Side-chain replacements in a minibinder against a thioredoxin domain-containing protein

The target is a thioredoxin domain-containing protein from Bacteroidota.

Target sequence: MKYFALFAFTVLFSLQIQAQKVVVYDNYTALEKAVLSDVNTTYVVNFWATWCAPCVKELPHFEQLNSENKKVKVVLVSLDFQNQYEAKLLPFLKKKDIKSEVVLLTDKDYNTWLPAVDKDWSGSIPATLIIKNGKKVFVEKMFASYDELNQYVNSTIN

Starting binder sequence: LNEAQKEMLEDVKKTMDPEDYEENRDNFLDLARYQEENADKLDFEIIPEKDENGGWSMKLKQKPR

This is the structural model for those sequences.
């Protein structure tokens, strides 16, 4: 009896860890509709990749924001290459124990989706999109600290 | 690595947790290899840029045809 209960507990815990996944979107409009469309949610969207050194340097600030600022939901949109999803992205997320929602964007129609995010976007990352009540604010900036990021977000959504 | 990539990685290394930098160093370096290996398939390249305040970004730049 006790051995059977311990085995079931261990299996459930292991399955729960392995169930974390990253949905892949090959179209930004589909990503936006599926992930960024709840009108009651304020989103902080971070465009990043594992190969982007400044993106990785700032990423802990977004994890802290997602954990501590209850007014927002952080969504990490990875621009990692699709053929490196299993070799680079998933191991990175596991090793860093990333808690924020992560999706992979592989949309190759850059001339359409970059302007759909922001008409003046140069295509540089890290970049942050804040969405509140359908209103969008976009910034091409690496945030040097959590306090800088959190103050920027709060000033934007108020 | 070109000179801009070297400068970016030096600056990031100075301000990033040393253990965290070393854990990710290969991912940062693999960008150059990925672009070289896929040069015939890519219409773009990814280059580091430094802003007027000393901040770094990585820009997707369309290749000439």
């Amino acid at each position: 009896m006790k051995y059977f209960a311990l085995f079931a507990f261990t299996v459930l815990f292991s399955l729960q860890i392995q169930a974390q996944k990253v949905v892949v979107y090959d179209n930004y409009t589909a990503l936006e509709k599926a992930v960024l469309s709840d009108v009651n949610t304020t989103y902080v969207v971070n465009f990043w990749a594992t190969w982007c050194a400044p993106c990785v340097k700032e990423l802990p600030h977004f994890e802290q924001l997602n954990s501590e600022n209850k007014k927002v939901k952080v969504v990490l949109v990875s621009l990692d290459f699709q053929n490196q999803y299993e070799a680079k992205l998933l191991p990175f997320l596991k090793k860093k124990d990333i808690k924020s929602e992560v999706v992979l964007l592989t949309d190759k129609d850059y001339n359409t989706w970059l302007p759909a995010v922001d008409k003046d976007w140069s295509g540089s990352i890290p970049a942050t999109l804040i969405i509140k009540n359908g209103k969008k604010v976009f910034v091409e900036k690496m945030f040097a600290s959590y306090d800088e990021l959190n103050q920027y977000v709060n000033s934007t959504i108020n | 690595l070109n000179e801009a990539q070297k400068e970016m990685l030096e600056d990031v290394k100075k301000t990033m947790d040393p253990e965290d930098y070393e854990e990710n160093r290969d991912n940062f370096l693999d960008l150059a290899r990925y672009q070289e290996e896929n040069a015939d398939k890519l219409d773009f390249e990814i280059i580091p840029e430094k802003d007027e305040n000393g901040g770094w970004s990585m820009k997707l730049k369309q290749k000439p045809r």

All structures and binding effects described here are computed predictions, not experimental measurements.

1. The first step combines N27D and L31R in the binder's second helix, where Asn27 rests against target Thr50 and hydrogen-bonds to Lys88, and Leu31 lies on target Trp51 and Phe81. The variant ranks far lower than the starting design, which remains the incumbent. Asp27 forms a salt bridge with Lys88, and Arg31 still meets both rings. Placing a charge on this aromatic surface may be costly, although the two replacements are not tested separately.

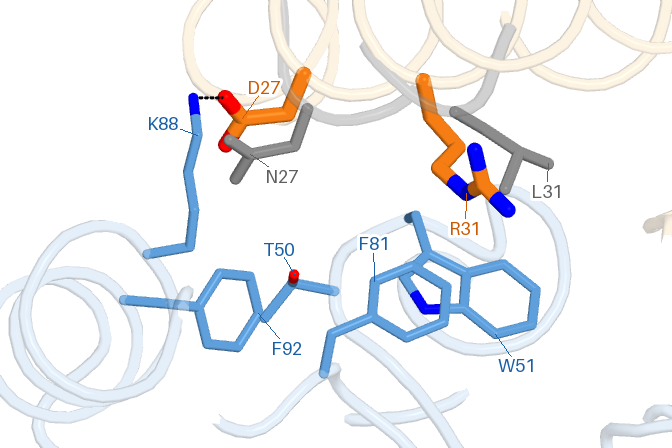
N27D and L31R beside target Thr50, Trp51, Phe81 and Lys88, with old side chains gray, new ones orange and target residues blue. Here and below, any dashes link polar atoms that lie close in one sampled model; a bond that most other predictions lack is treated as absent in the text.

2. Y34N replaces a second-helix tyrosine that sits against target Phe81. The calculation disfavors the change. Asn34 only grazes target Phe81 and Gln84, while binder Phe44 picks up a contact with Phe81. A short, polar amide probably covers this hydrophobic ring less well than tyrosine does.

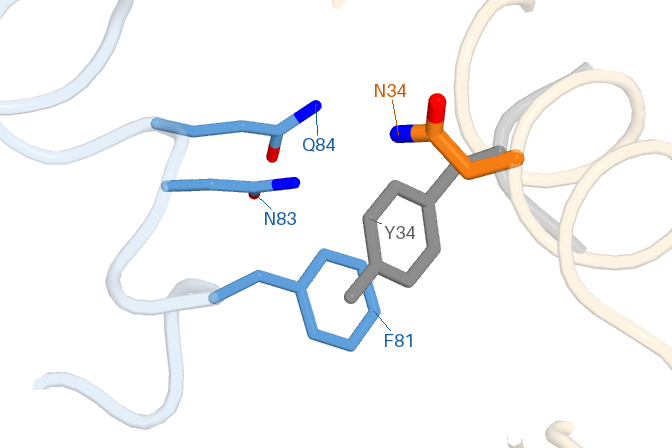
Y34N with target Phe81, Asn83 and Gln84.

3. D20N and E23K alter two acids early in the second helix. Both form salt bridges with target Lys96, and Glu23 also touches target Lys95. The pair scores far below the incumbent. Asn20 keeps a hydrogen bond to Lys96, Lys23 finds no lasting partner, and binder Phe28 loses target Trp51 and Cys52. The likely cost is electrostatic, since two negative charges disappear and a positive one arrives beside the target's lysines.

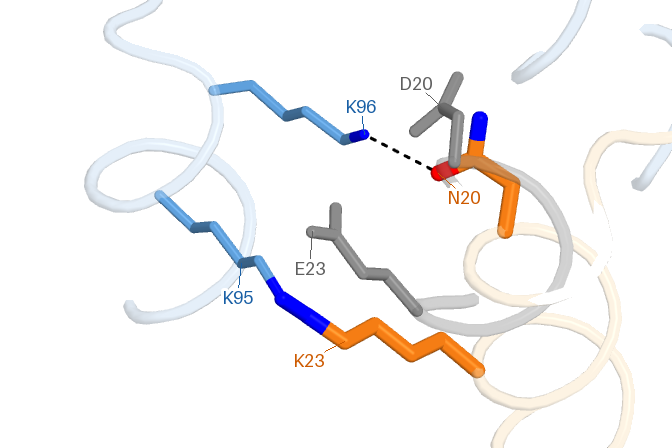
D20N and E23K near target Lys95 and Lys96.

4. D20E lengthens the binder acid that pairs with target Lys96 by one methylene group. The ranking is essentially unchanged, and Asp20 stays. Glu20 makes the same salt bridge, suggesting that the flexible lysine accommodates either length.

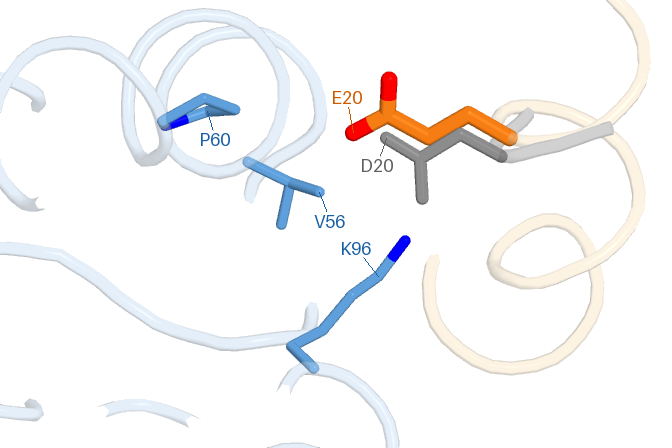
D20E with target Val56, Pro60 and Lys96.

5. D20Y removes that salt bridge to target Lys96, while K61I replaces a second-strand lysine with no persistent target contact. This variant ranks higher and becomes the incumbent. Tyr20 lies against target Val56, Pro60 and Lys96 and hydrogen-bonds to the Val56 backbone, whereas Ile61 makes no stable contact. The ring's broader coverage could offset the lost charge pair, but the gain cannot be assigned to either replacement alone.

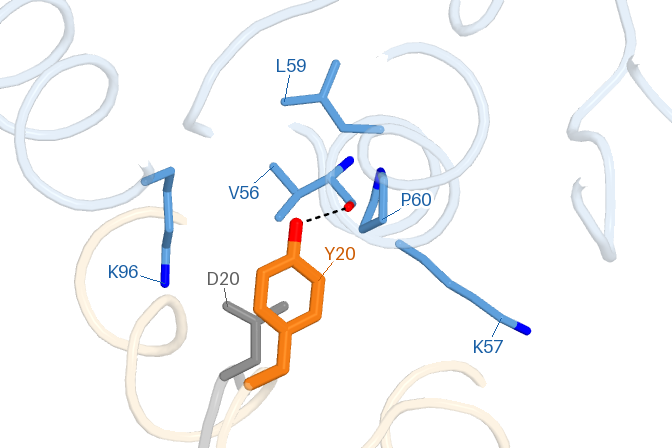
D20Y among target Val56, Lys57, Leu59, Pro60 and Lys96.

6. N24V changes a second-helix asparagine that, in the incumbent, touches target Val56 and Phe92. The replacement is predicted to boost binding and is carried forward. Val24 settles against target Ala53 and Val56. Among other shifts, binder Met16 reaches Ala53 and binder Asn27 gains a hydrogen bond to the target Thr50 backbone, while Tyr20 loses its bond to Val56. A compact nonpolar side chain plausibly suits this small aliphatic patch better than an amide that must shed water.

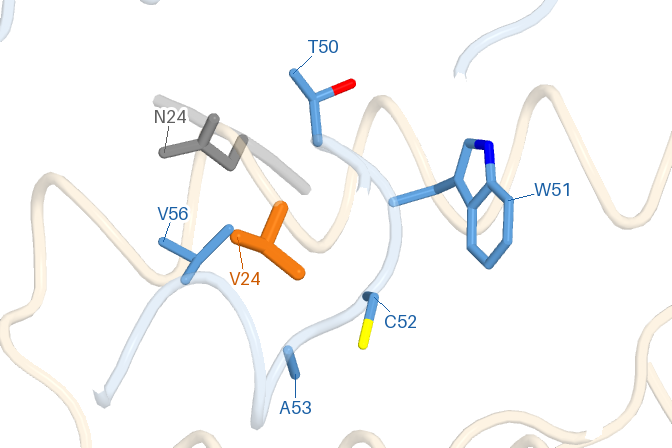
N24V, with the old binder overlaid on the new pose, beside target Thr50, Trp51, Cys52, Ala53 and Val56.

7. V12R replaces a first-helix valine resting on target Ala53, and E23D shortens the glutamate that touches target Phe92 and pairs with Lys96. The calculation strongly disfavors the combination. Arg12 contacts target Ala53 and Pro54 but brings its positive charge close to Lys57. Asp23 bridges to target Lys95 and Lys96 but no longer reaches Phe92. Charge repulsion, lost packing or both may be responsible.

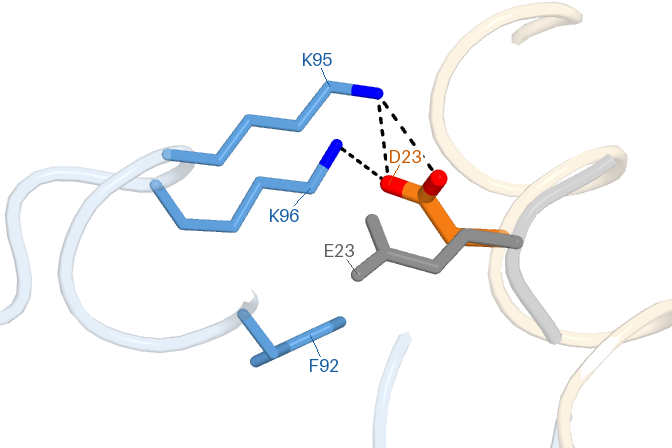
E23D with target Phe92, Lys95 and Lys96.

8. This step pairs E23F with L60S. Binder Glu23 engages target Phe92 and Lys96, while Leu60, on the second strand, nestles among target Leu79, Tyr110, Leu114 and Gly123 and shares a backbone hydrogen bond with Gly123. The result ranks far lower. Phe23 lies on target Thr50 and Phe92 without the salt bridge, and Ser60 only brushes Gly123. Vacating the leucine's hydrophobic site is a plausible cause, though Phe23 may contribute.

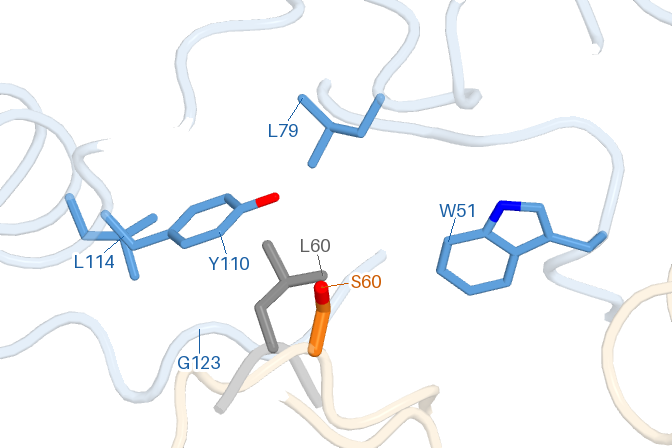
L60S among target Trp51, Leu79, Tyr110, Leu114 and Gly123.

9. T15V replaces a first-helix threonine that hydrogen-bonds to target Lys57, and Y20D restores aspartate where tyrosine touches target Val56 and Lys96. The variant scores above the incumbent and takes its place. Val15 leans on Lys57, presumably along its aliphatic stem, and Asp20 recovers the salt bridge with Lys96. Both introducing and removing Tyr20 accompany gains, each time with a second replacement and in a different background, so neither residue is established as better at position 20.

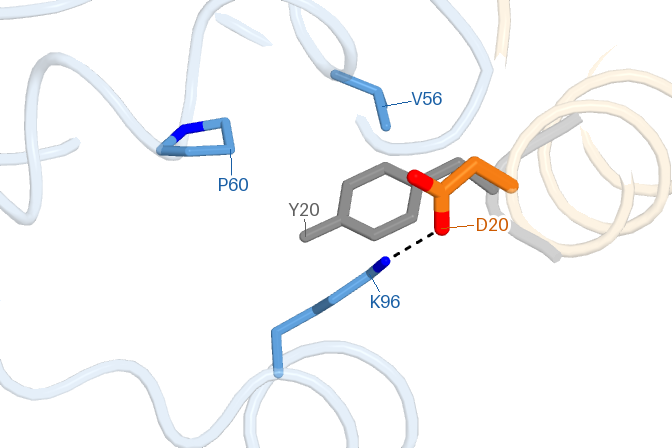
Y20D with target Val56, Pro60 and Lys96.

10. I46L moves the branch point of a first-strand side chain that contacts target Trp51 and Phe81. This replacement is predicted to diminish binding sharply. Leu46 retains Trp51 but loses Phe81, and binder Leu60 loses target Leu79 and Leu114. Because the two isomers are similar in size and hydrophobicity, the result points to a requirement for shape, with effects that spread to the neighboring strand.

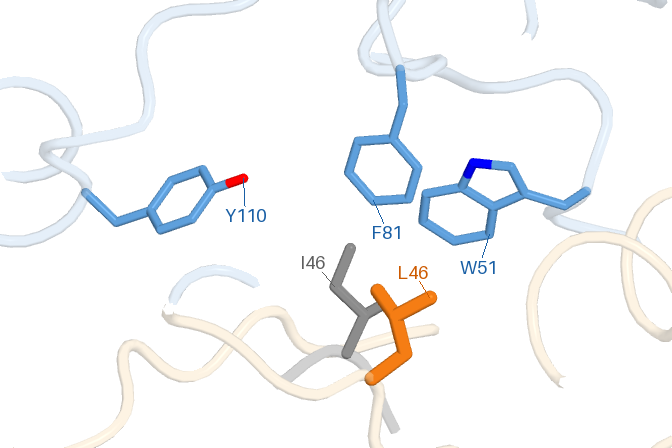
I46L beside target Trp51, Phe81 and Tyr110.

11. L31F and Y34F act together on the second helix, where Leu31 touches target Trp51 and both residues touch Phe81. The design scores far below the incumbent. The phenylalanines keep those partners, and Phe34 adds target Asn83, but binder Asn27 loses a hydrogen bond to target Thr50. The contacts do not readily explain so large a drop; crowding by the bulkier Phe31 is one possibility.

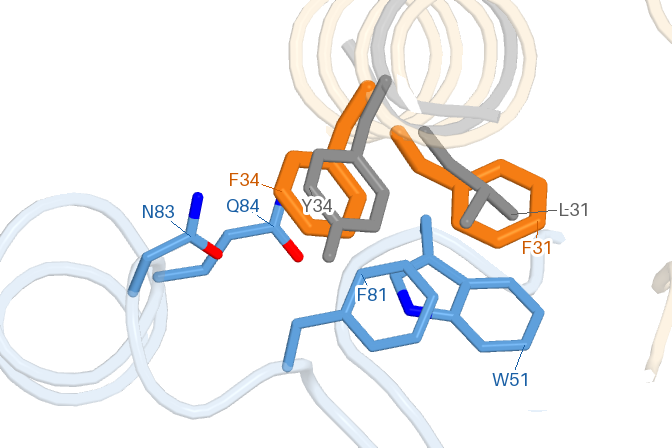
L31F and Y34F with target Trp51, Phe81, Asn83 and Gln84.

12. K59L replaces a second-strand lysine that only skims target Ser122, Gly123 and Ser124. The variant ranks about level with the incumbent and is not adopted. Leu59 makes firmer contact with Gly123, but this small, polar stretch of loop probably offers little hydrophobic surface to bury.

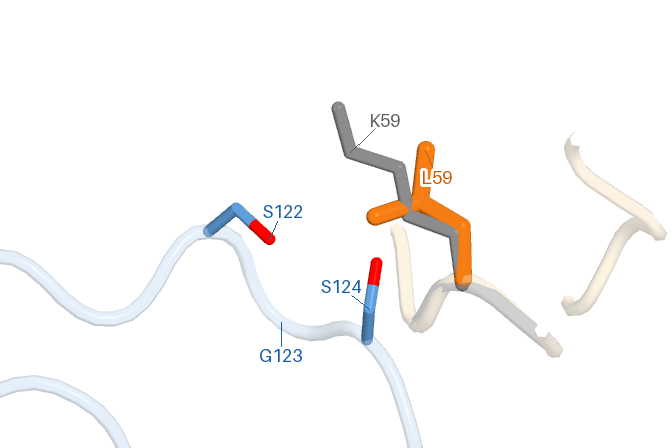
K59L next to target Ser122, Gly123 and Ser124.

13. D43N neutralizes a binder loop residue with no regular target partner, and I61K restores lysine where isoleucine lightly touches target Tyr110. The calculation shows no clear preference, so Asp43 and Ile61 stay. Asn43 makes only glancing contact with target Lys108, as does Lys61 with Tyr110. Both positions appear peripheral, which hints, without proving, that K61I contributes little in step 5.

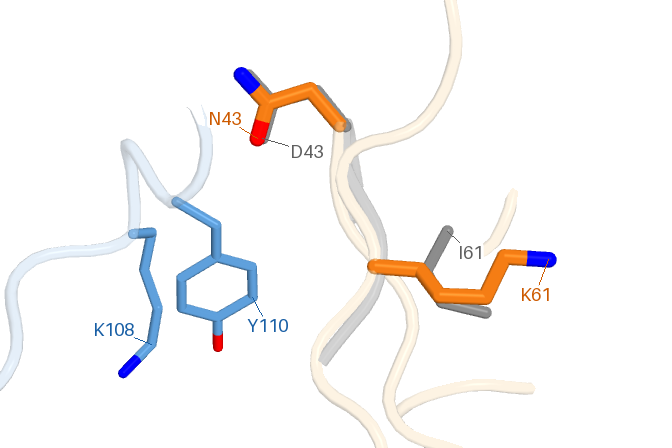
I61K and D43N near target Lys108 and Tyr110.

14. V24Y enlarges the valine seated on target Ala53 and Val56, while W56V shrinks a second-strand tryptophan that now scarcely reaches target Pro54. The pair is strongly disfavored. Tyr24 contacts target Trp51, Cys52 and Ala53 but not Val56, and the binder's new valine remains marginal. Binder Val15, Met16 and Asn27 also give up contacts, suggesting that the large ring disturbs the seating of the helices, although losing the tryptophan may matter too.

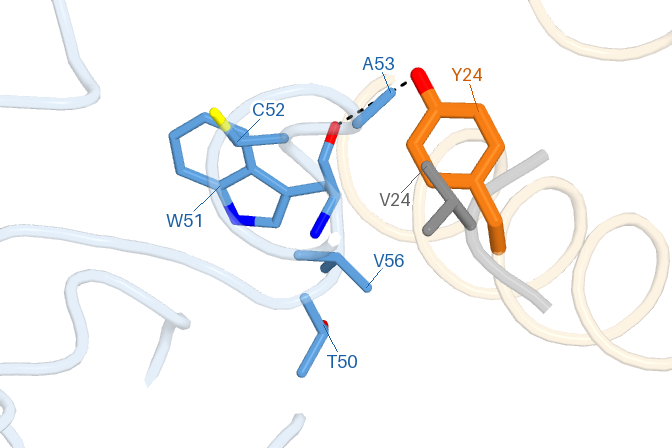
V24Y with target Thr50, Trp51, Cys52, Ala53 and Val56.

15. E23D and L31P both fall in the second helix, where Glu23 now touches target Phe92 and pairs with Lys95, and Leu31 covers target Trp51 and Phe81. Predicted binding is greatly diminished. Asp23 keeps the salt bridge but loses Phe92. Pro31 still meets both rings, yet binder Tyr34 leaves Phe81 and binder Asn27 loses its hydrogen bond to target Lys88. Proline lacks a backbone amide hydrogen and may distort the helix, but its effect is not isolated.

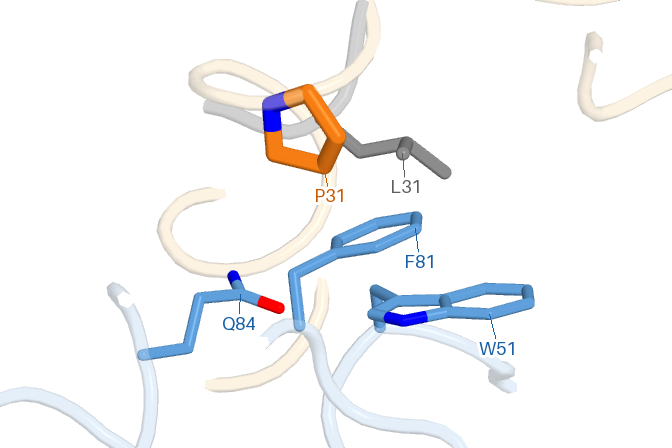
L31P beside target Trp51, Phe81 and Gln84.

16. D30L removes a second-helix salt bridge to target Lys88, and F44N replaces a first-strand ring that contacts target Phe81, Lys108 and Tyr110. The variant ranks far lower than the incumbent. The calculation cannot place this binder reliably on the target, so its new contacts are unknown. Losing a charge pair and an aromatic contact together may account for the decline.

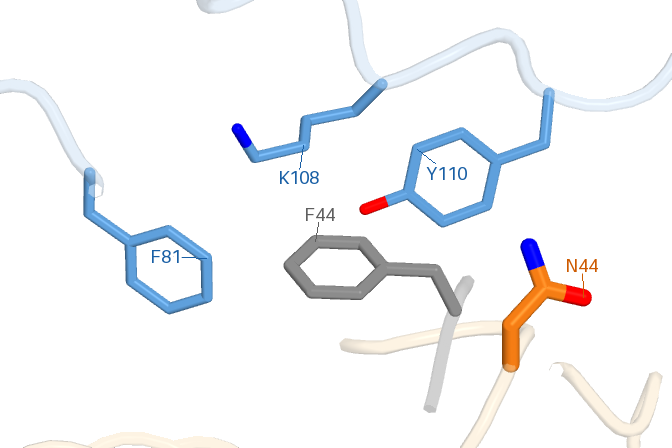
F44N, with the variant overlaid on the earlier design's pose, near target Phe81, Lys108 and Tyr110.

17. F44N again removes the ring lying against target Phe81, Lys108 and Tyr110, now alongside F28H at a second-helix position that only grazes target Trp51. The variant scores below the incumbent. His28 remains marginal, while Asn44 keeps Tyr110 and hydrogen-bonds to the Lys108 backbone but loses Phe81. The polar bond probably does not make up for the aromatic packing. The milder drop than in step 16 is consistent with a useful role for binder Asp30.

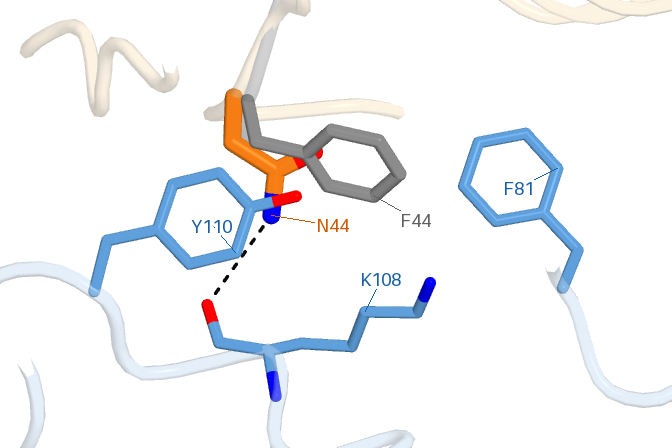
F44N with target Phe81, Lys108 and Tyr110.

The best design is the incumbent from step 9, which differs from the start by T15V, N24V and K61I. It ranks far higher than the starting design, and its interface is predicted with confidence.

Final binder sequence: LNEAQKEMLEDVKKVMDPEDYEEVRDNFLDLARYQEENADKLDFEIIPEKDENGGWSMKLIQKPR

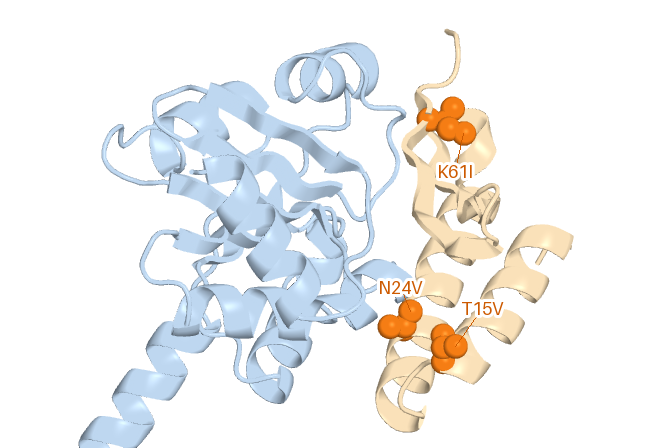
The final complex, with the target pale blue, the binder pale orange and side chains that differ from the start shown as orange spheres.

Against this target, the predictions favor closely fitted hydrophobic side chains around Trp51 and Phe81. Binder Leu31 and Ile46 touch both rings, with aromatic Tyr34 and Phe44 adding cover on Phe81. Single replacements support isoleucine at 46 and tyrosine at 34, whereas the evidence for 31 and 44 comes from paired changes. On the second strand, Leu60 occupies the site formed by target Leu79, Tyr110 and Leu114. It and the untested binder Met58 also make backbone hydrogen bonds to target Gly123 and Ile125, respectively.

Facing target Ala53 and Val56, the calculation favors a small nonpolar residue at binder position 24, where valine gives the only gain traced to a single replacement. Valine at 15 is part of a favored pair. The target's lysines are met by binder Asp20 at Lys96, Glu23 at Lys95, and Asp30 and the hydrogen-bonding Asn27 at Lys88. Position 20 also accepts glutamate or tyrosine, and positions 43, 59 and 61 appear tolerant.

The predictions weigh against designs that put positive charge near the target's lysines, swap hydrophobic anchors for small polar residues, or carry a large ring at 24 or arginine, phenylalanine or proline at 31, although most of these changes are seen only in pairs. Near target Trp51 and Phe81, shape appears to count alongside hydrophobicity, since even leucine in place of isoleucine is strongly disfavored.